# A nanobody against tRNA s(4)U8 sulfurtransferase, change by change

The target is tRNA s(4)U8 sulfurtransferase from Euryarchaeota, possibly just one domain of it.

Target sequence: MFWAHIKLFKSILIPFIMEQMKEFLLVTTPTARQFDGIWEVEWALEGEIFEIKKTKFKGVLLVKCKNAKKAANMLRDYETSAIHRVLPFDRYINTDMNLITVEATDVALPKIFKSDTFAVRCKKRGKANFKSQDIEREIGAKIVEATGAKVNLEDPDIKVIIQVIDKKTGISVLKREEIIRKDVLEEDADSF

Starting nanobody, numbered sequentially along the chain: EVQLVESGGGLVQPGGSLRLSCAASDYTLSDFPVGWYRQAPGKGREFVAAILTGGTTFYADSVKGRFTISRDNSKNTVYLQMNSLRAEDTAVYYCAAGGDSYGDKEYWGQGTQVTVSS

Backbone model:
Amino acid sequence: MFWAHIKLFKSILIPFIMEQMKEFLLVTTPTARQFDGIWEVEWALEGEIFEIKKTKFKGVLLVKCKNAKKAANMLRDYETSAIHRVLPFDRYINTDMNLITVEATDVALPKIFKSDTFAVRCKKRGKANFKSQDIEREIGAKIVEATGAKVNLEDPDIKVIIQVIDKKTGISVLKREEIIRKDVLEEDADSF
Amino acid sequence: EVQLVESGGGLVQPGGSLRLSCAASDYTLSDFPVGWYRQAPGKGREFVAAILTGGTTFYADSVKGRFTISRDNSKNTVYLQMNSLRAEDTAVYYCAAGGDSYGDKEYWGQGTQVTVSS
């Protein structure tokens, strides 16, 4: 009953609901456990409207949803075995060094104050025409100029996280306590 | 061509047991999560149990303690041991593997009927 109603709902109302889903989060898994991660996302987000996209990079998943922070917290709170990281994006944009610099700075300014420390970290997947270190330096310089905040690479109060996924880039500005890392479990069930 | 074939359904009295099997062709079940779903007449398909590639299992609350999912990789087969069966367990049981968004799975079997009746 529930699944039958969900399928009918999806086929009739999905175009309307998809217009309202504008946020993304990143979920990472071991390469070999990508499908396990998909099932765990589906369980953790039961009752939410979302779409899971496999990227061309195995173990790198995108979840499209209405509220990426809420979905990330639901995943944090759900016991999983195949998920490493859960990263809600503040922005999901075309990959371009100048655009990334502008958008990352724009997200960071209301969140990073002079008394804070921060670090910029870029993970690049694909063939973008810039080095991770260059974009980290450029964004870091812009944030220091605008806020007066200090860089602390080892233990920042706030991370500016840049995830380049080929032609698209996710940007997250997160406090230390908002960063989600999960344990990947290798325990077998009694399957023999 | 990938096929999932369920077997082991039948008629059983309340309190009885059945073991369902899901055998796959052209698809290595050990590389993917595999699960059991069921559909009673006039109702939607509901989740029953799953086994992940790492061996972790998950059960719907309604079947915890009564049903056990397991896998025999040498036979490319997943099992559902159903004990202490009740009338409300009456349904067509489907095996599913892989997945996409919205709960749709990449492959589904044709189903096997389980009827629990006195």

Every structure and every outcome here is computed, not measured: the effect of each mutation is inferred from how a structure prediction model scores the interface.

## 1. Proline 33 to alanine, lysine 105 to glutamate

Judged against the running best, which for now is the starting design, this pair confers greatly diminished predicted binding. Pro33 sits in the binder's first CDR loop, against the target's Phe35 and Trp39. Lys105, in the third loop, rests on Trp39 and forms a salt bridge with the target's Glu42. With both mutations in place, the model finds no reliable way to dock the binder. One likely contributor is charge: glutamate at 105 would face Glu42 with a like charge where there was an attraction. The alanine may matter too, and this design cannot separate them. The starting design remains the working design.

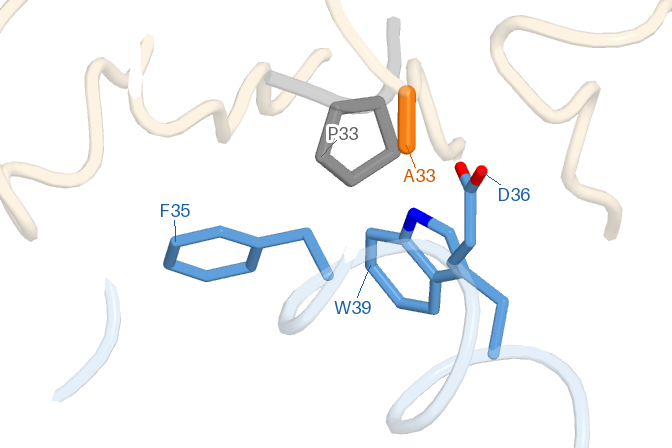
Close-up of proline 33 to alanine near the target's Phe35, Asp36 and Trp39, with the old side chain in gray, the new one in orange and the target's residues in blue. The close-ups each come from a single predicted structure, whose polar contacts are dashed; the text follows the consensus of the predictions, so the two can differ.

## 2. Proline 33 to leucine, aspartate 100 to glutamate

Entry for this double variant. Verdict: a severely impaired binder, as predicted. Position 33 changes again, this time to a larger nonpolar side chain. Asp100, in the third loop, only skims the target's Ile38 and Glu42, and glutamate keeps its negative charge while adding length. The predicted placement loses its certainty, so there are no trustworthy new contacts to compare. Leucine is as greasy as the Phe35 and Trp39 surface could ask for, so lost polarity match is not the explanation; its different size and shape may be. Neither mutation is carried forward.

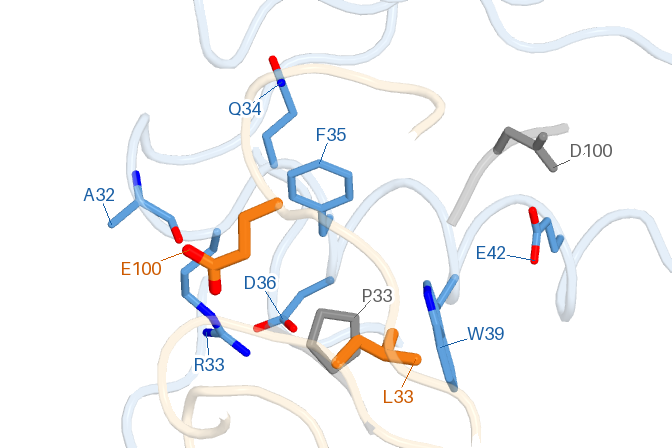
Close-up of proline 33 to leucine and aspartate 100 to glutamate, laid onto the earlier design's pose, with the target's Phe35, Asp36, Trp39 and Glu42 among the residues drawn.

## 3. Proline 33 to histidine, aspartate 100 to arginine

In silico, this variant's affinity declines steeply relative to the running best. The same two positions change, but now to a polar ring at 33 and a positive charge at 100. On paper, arginine near the target's Glu42 looks attractive. Even so, the model cannot settle on a pose. The polar histidine may suit the aromatic pair, Phe35 and Trp39, less well than proline does, though the arginine could equally be at fault. The working design stays as it was.

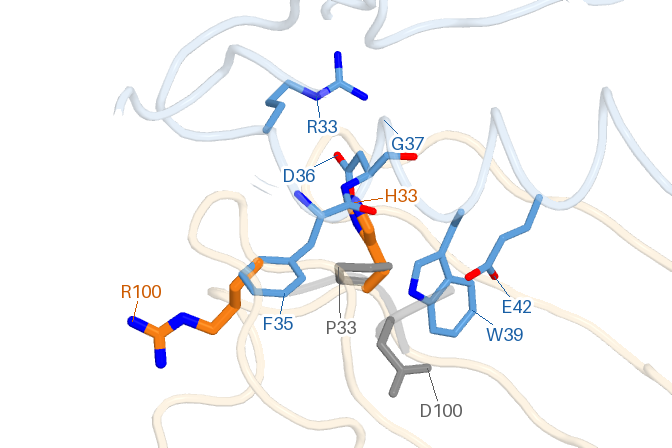
Close-up of proline 33 to histidine and aspartate 100 to arginine, laid onto the earlier design's pose, with the target's Phe35, Asp36, Trp39 and Glu42 among the residues drawn.

## 4. Valine 34 to asparagine, glycine 54 to phenylalanine

Should these two mutations be made, recognition of the target is expected to improve. Position 34, in the first loop, makes only slight contact with the target's Trp39, both before and after. The visible change is in the second loop. Gly54 has no side chain and merely brushes a group of target residues, including Arg33 and Asp188. Phe54 rests firmly against those two. The likely reason is size: a large side chain offers surface that glycine lacks. Still, the mutations arrive together, so the gain belongs to the pair. Asn34 and Phe54 both enter the working design.

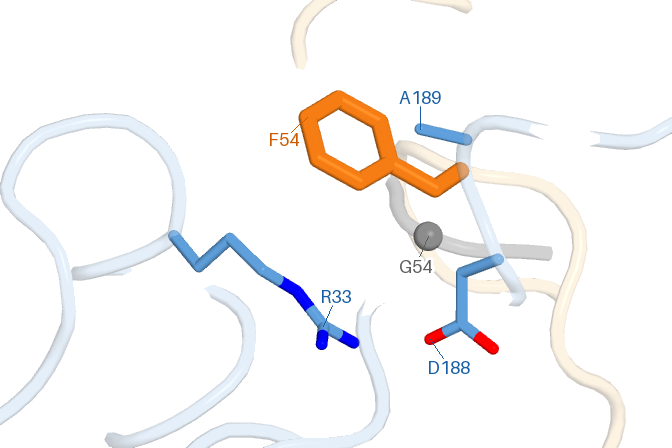
Close-up of glycine 54 to phenylalanine beside the target's Arg33, Asp188 and Ala189.

## 5. Glycine 35 to lysine, glycine 55 to isoleucine

Judged against the running best, this pair confers far weaker predicted binding. Both glycines lie close to the target without gripping it: Gly35, in the first loop, is near Trp39, and Gly55, in the second, is near Asp188. Once they are replaced, the model no longer commits to a pose. Bulk is the plausible problem, since both mutations put a sizeable side chain where there was none, although a lysine near Trp39 or Asp188 is not unfavorable in itself. Both glycines stay.

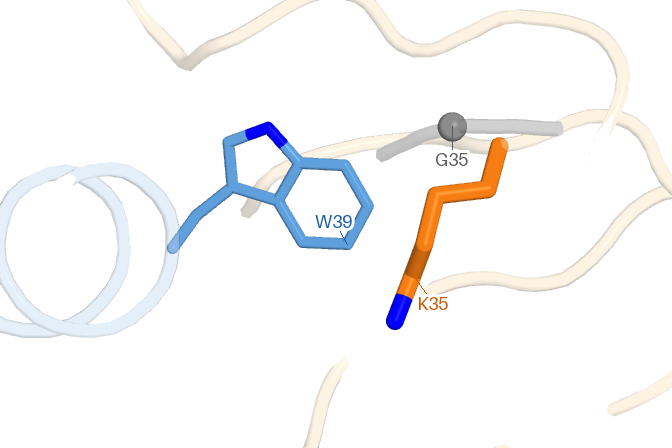
Close-up of glycine 35 to lysine beside the target's Trp39.

## 6. Threonine 53 to leucine, threonine 56 to isoleucine, phenylalanine 58 to arginine

Entry for this triple variant, all in or beside the second loop. Verdict: an improved binder, as predicted. Thr53 hydrogen-bonds to the target's Asp36 through both its backbone and its side chain. Leu53 gives up the side-chain bond but keeps the backbone one, and still lies against Asp36. Thr56 hardly meets the target, whereas Ile56 settles against Ser81 and Leu185. Arg58 stays on Trp43, just as Phe58 did. The new nonpolar contact between Ile56 and Leu185 may help, but no mutation is tested alone. All three are carried forward.

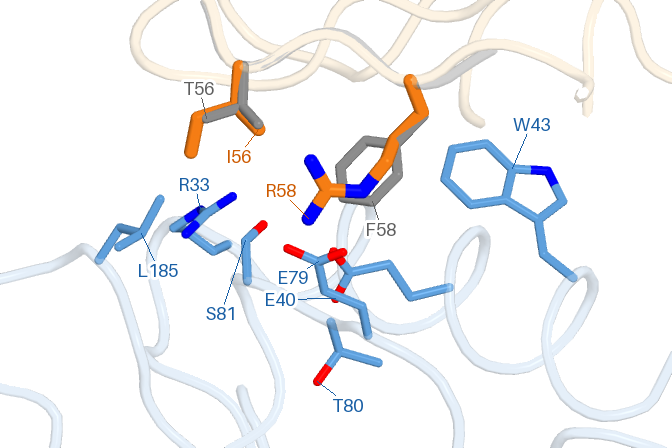
Close-up of phenylalanine 58 to arginine and threonine 56 to isoleucine, with the target's Trp43, Ser81 and Leu185 among the residues drawn.

## 7. Alanine 96 to glycine, alanine 97 to isoleucine

In silico, this variant's affinity falls far below that of the running best. Both positions are at the start of the third loop, facing the target's Trp39. Ala96 rests against that tryptophan; Gly96 only grazes it. Ile97, despite its size, makes no more of Trp39 than Ala97 did, and the whole binder shifts in the model. Losing even a methyl group's worth of nonpolar surface at 96 may weaken the hold on Trp39, while the larger residue at 97 may disturb the fit. Both alanines are kept.

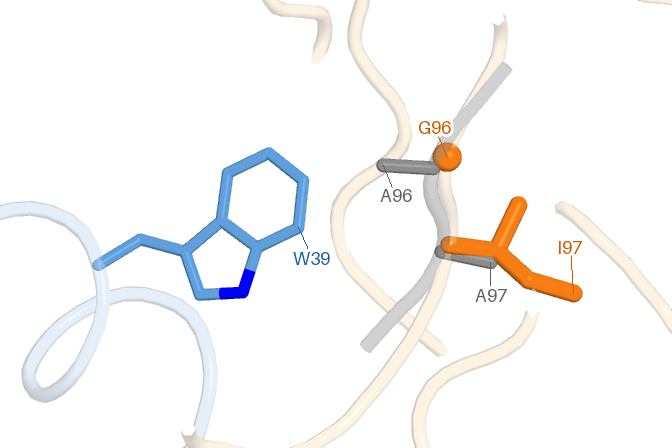
Close-up of alanine 96 to glycine and alanine 97 to isoleucine beside the target's Trp39.

## 8. Asparagine 34 to leucine, arginine 58 to tyrosine, glycine 98 to valine, glycine 103 to arginine

Should these four mutations be made, recognition of the target is predicted to deteriorate badly. In the working design, Arg58 lies on the target's Trp43, while Asn34 and Gly98 sit lightly near Trp39, and Gly103 near Phe35 and Lys54. The variant has no dependable modelled pose. Arg103 would bring a positive charge towards Lys54, which is one possible source of trouble. With four changes at once, the blame cannot be assigned, and tyrosine at 58 is not ruled out by this design. None is kept.

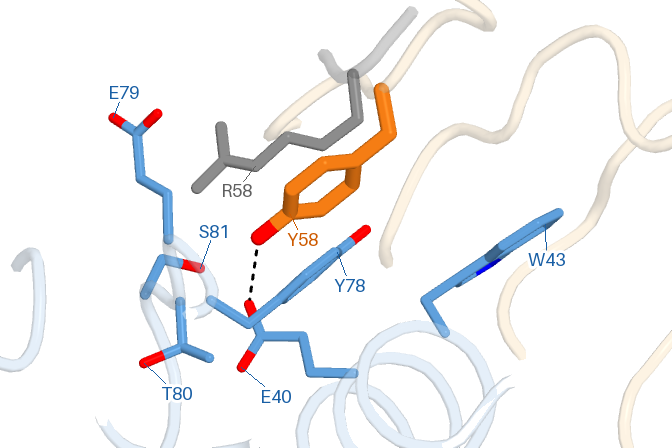
Close-up of arginine 58 to tyrosine, with the target's Trp43, Tyr78 and Ser81 among the residues drawn.

## 9. Asparagine 34 to aspartate, leucine 52 to alanine, leucine 53 to arginine

Judged against the running best, this trio confers much poorer predicted binding. Leu52 and Leu53, in the second loop, both lie against the target's Asp36, and the backbone of residue 53 also hydrogen-bonds to it. The variant leaves the model without a convincing pose. Arginine at 53 could in principle attract Asp36, so charge at that position does not obviously explain the loss. Alanine at 52, which gives up most of leucine's nonpolar surface, is a more natural suspect, but only a suspect. The working design is unchanged.

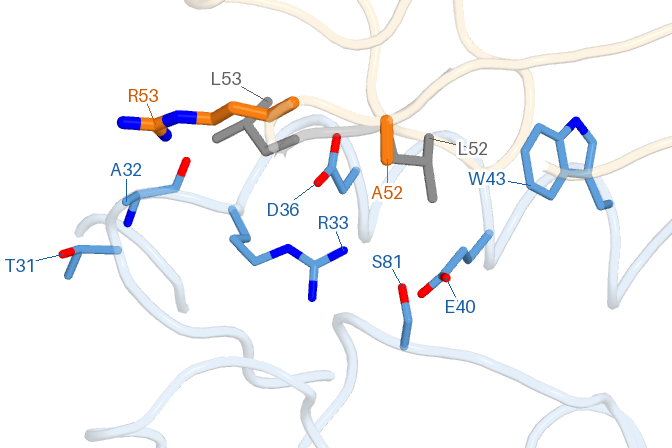
Close-up of leucine 53 to arginine and leucine 52 to alanine, laid onto the earlier design's pose, with the target's Arg33, Asp36 and Trp43 among the residues drawn.

## 10. Proline 33 to isoleucine, alanine 96 to valine, glycine 98 to phenylalanine, glycine 103 to glutamine

Entry for this quadruple variant. Verdict: a severely impaired binder, by prediction. Three of the four positions, 33, 96 and 98, gather around the target's Trp39, and all three receive larger nonpolar side chains. The fourth, 103, lies near Phe35 and Lys54. No firm placement emerges. Greasiness suits an aromatic surface, so crowding is the likelier difficulty, though the contacts cannot confirm it. All four mutations are dropped.

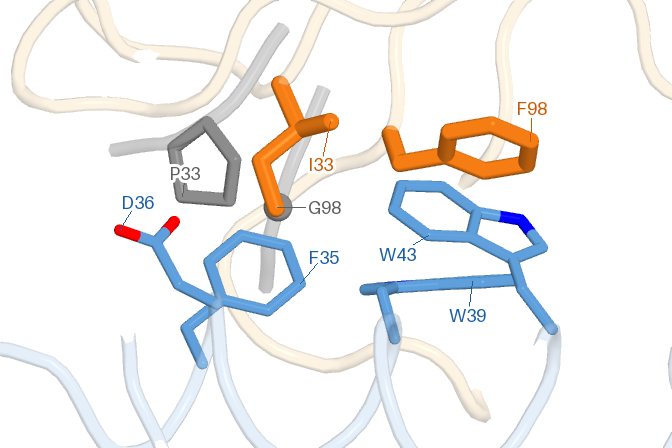
Close-up of proline 33 to isoleucine and glycine 98 to phenylalanine near the target's Phe35, Asp36, Trp39 and Trp43.

## 11. Phenylalanine 54 to proline, arginine 58 to lysine, glycine 98 to proline, tyrosine 102 to valine

In silico, this variant's affinity improves over the running best. Pro54 still rests against the target's Arg33, with Glu187 as its neighbor in place of Glu186. Lys58 stays on Trp43 and adds a hydrogen bond to Tyr78. In the third loop, Pro98 lies against Phe35 and Trp39, where Gly98 had only a light touch. Val102 reaches a patch including Phe35, Ile38 and Leu61, while Tyr102 had scarcely met Lys54. Added nonpolar contact in the third loop plausibly helps, but the credit is shared. All four mutations join the working design.

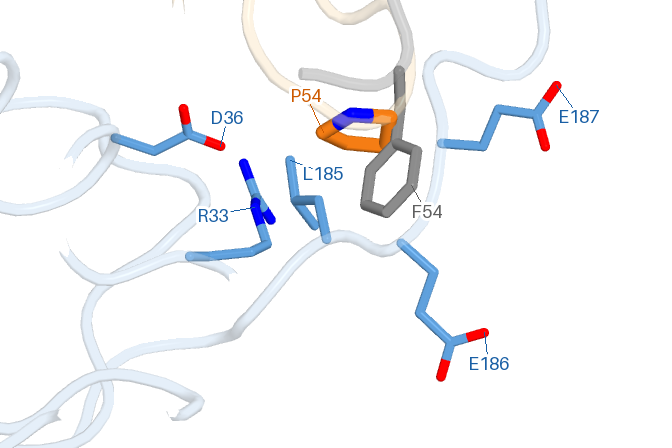
Close-up of phenylalanine 54 to proline, with the target's Arg33, Glu186 and Glu187 among the residues drawn.

## 12. Leucine 53 to valine, aspartate 100 to proline

Should both mutations be made, recognition of the target is expected to improve. Val53 does what Leu53 did: it lies against the target's Asp36, and its backbone keeps the hydrogen bond there. Pro100, like Asp100, barely meets Phe35. The differences appear elsewhere, as Pro33 now also touches Asp36 and Ser101 hydrogen-bonds to Lys54. The direct contacts of the mutated residues therefore do not explain the gain. Val53 and Pro100 are carried forward together.

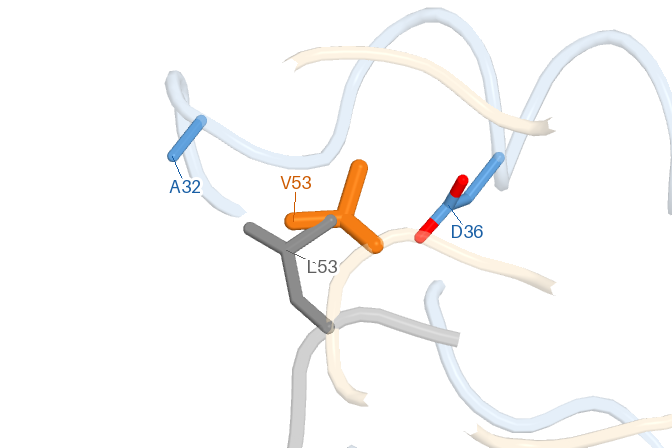
Close-up of leucine 53 to valine beside the target's Ala32 and Asp36.

## 13. Proline 33 to glutamine, threonine 57 to asparagine

Judged against the running best, this pair confers sharply diminished predicted binding. Pro33 now lies against the target's Phe35, Asp36 and Trp39. Thr57, in the second loop, hydrogen-bonds to Asp188 with both its backbone and its side chain. In the variant, the model loses confidence in where the binder sits. Asparagine can also form hydrogen bonds, so the chemistry at 57 is not plainly worse; polar glutamine against the aromatic pair may be the poorer match. Pro33 and Thr57 both remain.

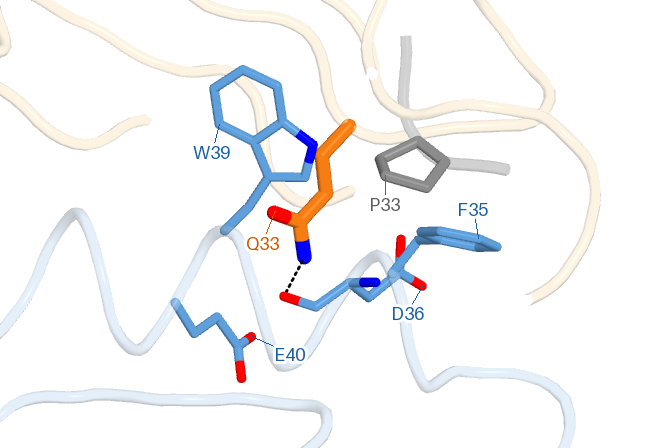
Close-up of proline 33 to glutamine near the target's Phe35, Asp36, Trp39 and Glu40.

## 14. Glycine 35 to valine, leucine 52 to serine, glutamate 106 to glutamine

Entry for this triple variant. Verdict: a severely impaired binder, as modelled. Here the new contacts can be read. Val35 does gain a hold on the target's Trp39. Ser52, however, loses Leu52's contact with Trp43 and only grazes Asp36. Gln106 rests on Trp39 but lacks the hydrogen bond that Glu106 makes to it. Nearby, Ala50 loses Trp39 and Ser101 loses its bond to Lys54. Small, polar serine probably serves poorly beside Trp43, yet the three effects remain entangled. The working design stands.

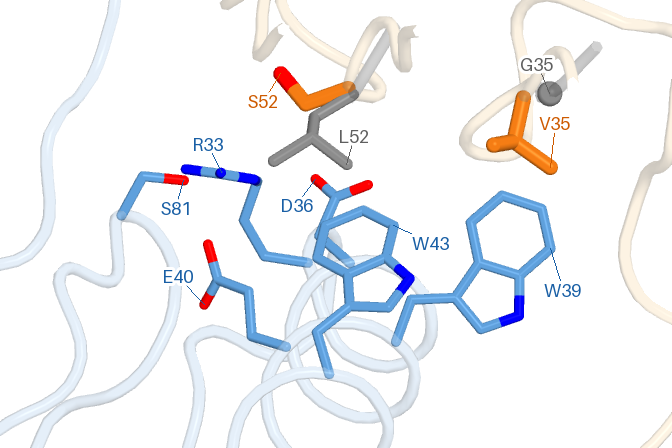
Close-up of leucine 52 to serine and glycine 35 to valine, with the target's Asp36, Trp39 and Trp43 among the residues drawn.

## 15. Proline 98 to valine, glutamate 106 to valine

In silico, this variant's affinity declines relative to the running best, plainly but less drastically than in many earlier designs. Val98 keeps Pro98's contacts with the target's Phe35 and Trp39. Val106 keeps nothing steady: the hydrogen bond from Glu106 to Trp39 goes, along with an unfavorable closeness to Glu42. Asp104 gains a salt bridge with Lys54, but Ser101 loses its bond to that lysine and Val102 lets go of Phe35. A nonpolar side chain cannot replace the hydrogen bond at 106, which may contribute to the decline. Both mutations are left behind.

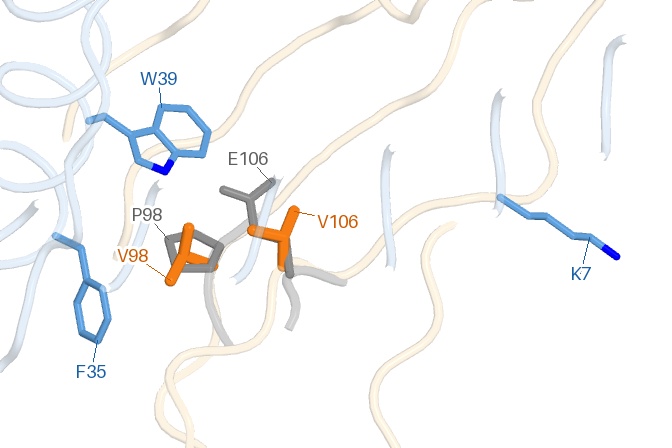
Close-up of proline 98 to valine and glutamate 106 to valine near the target's Lys7, Phe35 and Trp39.

## 16. Proline 33 to leucine, valine 53 to isoleucine

Should these mutations be made, recognition of the target is predicted to deteriorate severely. The binder moves to a different pose. Leu33 touches more of the target, reaching Glu40 and Trp43, and its backbone hydrogen-bonds to Asp36. Ile53 leaves Asp36 for Arg33 and the Leu185 to Glu187 stretch. Meanwhile Phe32 loses Phe35, and Ala50 loses Trp39. Both replacements are nonpolar but bulkier, so size may drive the shift; which one does so is unresolved. Pro33 and Val53 stay.

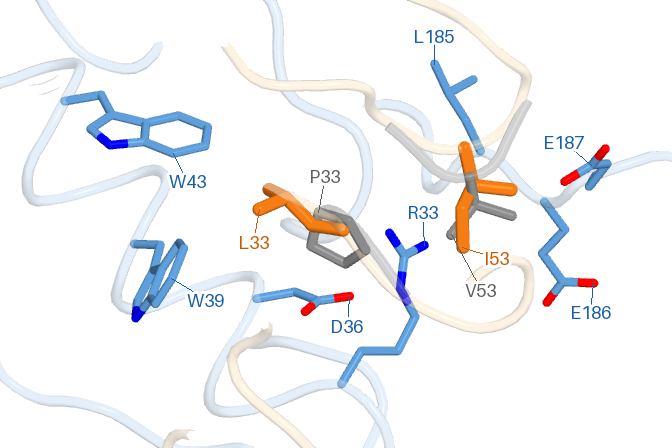
Close-up of proline 33 to leucine and valine 53 to isoleucine, with the old binder laid onto the new pose and the target's Asp36, Trp39, Trp43 and Glu186 among the residues drawn.

## The final design

The best design is therefore the one reached with valine 53 and proline 100. It is predicted to be far better than the starting nanobody, and its modelled interface is confident.

Final sequence: EVQLVESGGGLVQPGGSLRLSCAASDYTLSDFPNGWYRQAPGKGREFVAAILVPGITKYADSVKGRFTISRDNSKNTVYLQMNSLRAEDTAVYYCAAPGPSVGDKEYWGQGTQVTVSS

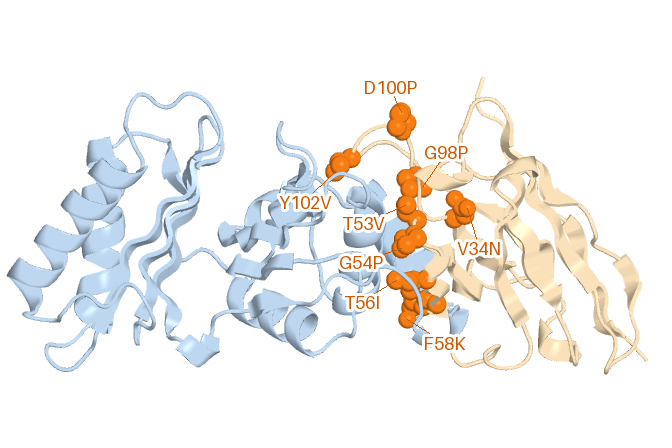
The whole final complex, with the target in pale blue, the binder in pale orange and the side chains that differ from the start shown as orange spheres.

## What this target wants from a binder

The predictions favor a compact, largely nonpolar surface against the target's Phe35, Trp39 and Trp43, with a few well-placed polar contacts around it.

At 33, they favor proline. Alanine, leucine, histidine, isoleucine and glutamine all accompany large losses, though never alone. At 52, leucine reaches Asp36 and Trp43, and designs with alanine or serine there fare far worse, again in company. Phe47 and Ala50 also meet the tryptophans, but neither is ever mutated.

At 53, a modest nonpolar side chain works while the backbone bonds to Asp36; valine is the final choice. Isoleucine at 56 and proline at 54 cover the edge near Arg33 and the Leu185 to Asp188 stretch, and Thr57 bonds to Asp188. At 58, lysine pairs contact with Trp43 and a bond to Tyr78.

In the third loop, proline at 98 and valine at 102 suit the nonpolar patch, Ser101 bonds to Lys54, and Glu106 bonds to Trp39 despite lying near Glu42.

What to avoid is less certain, because mutations always come together. The predictions advise caution about bulk at glycines 35, 55 and 103, about changing Ala96, and about trading away the hydrogen bond at 106. More contact is not automatically better: leucine at 33 gains neighbors in a design that still loses badly. Keeping the pose appears to matter as much as adding to it.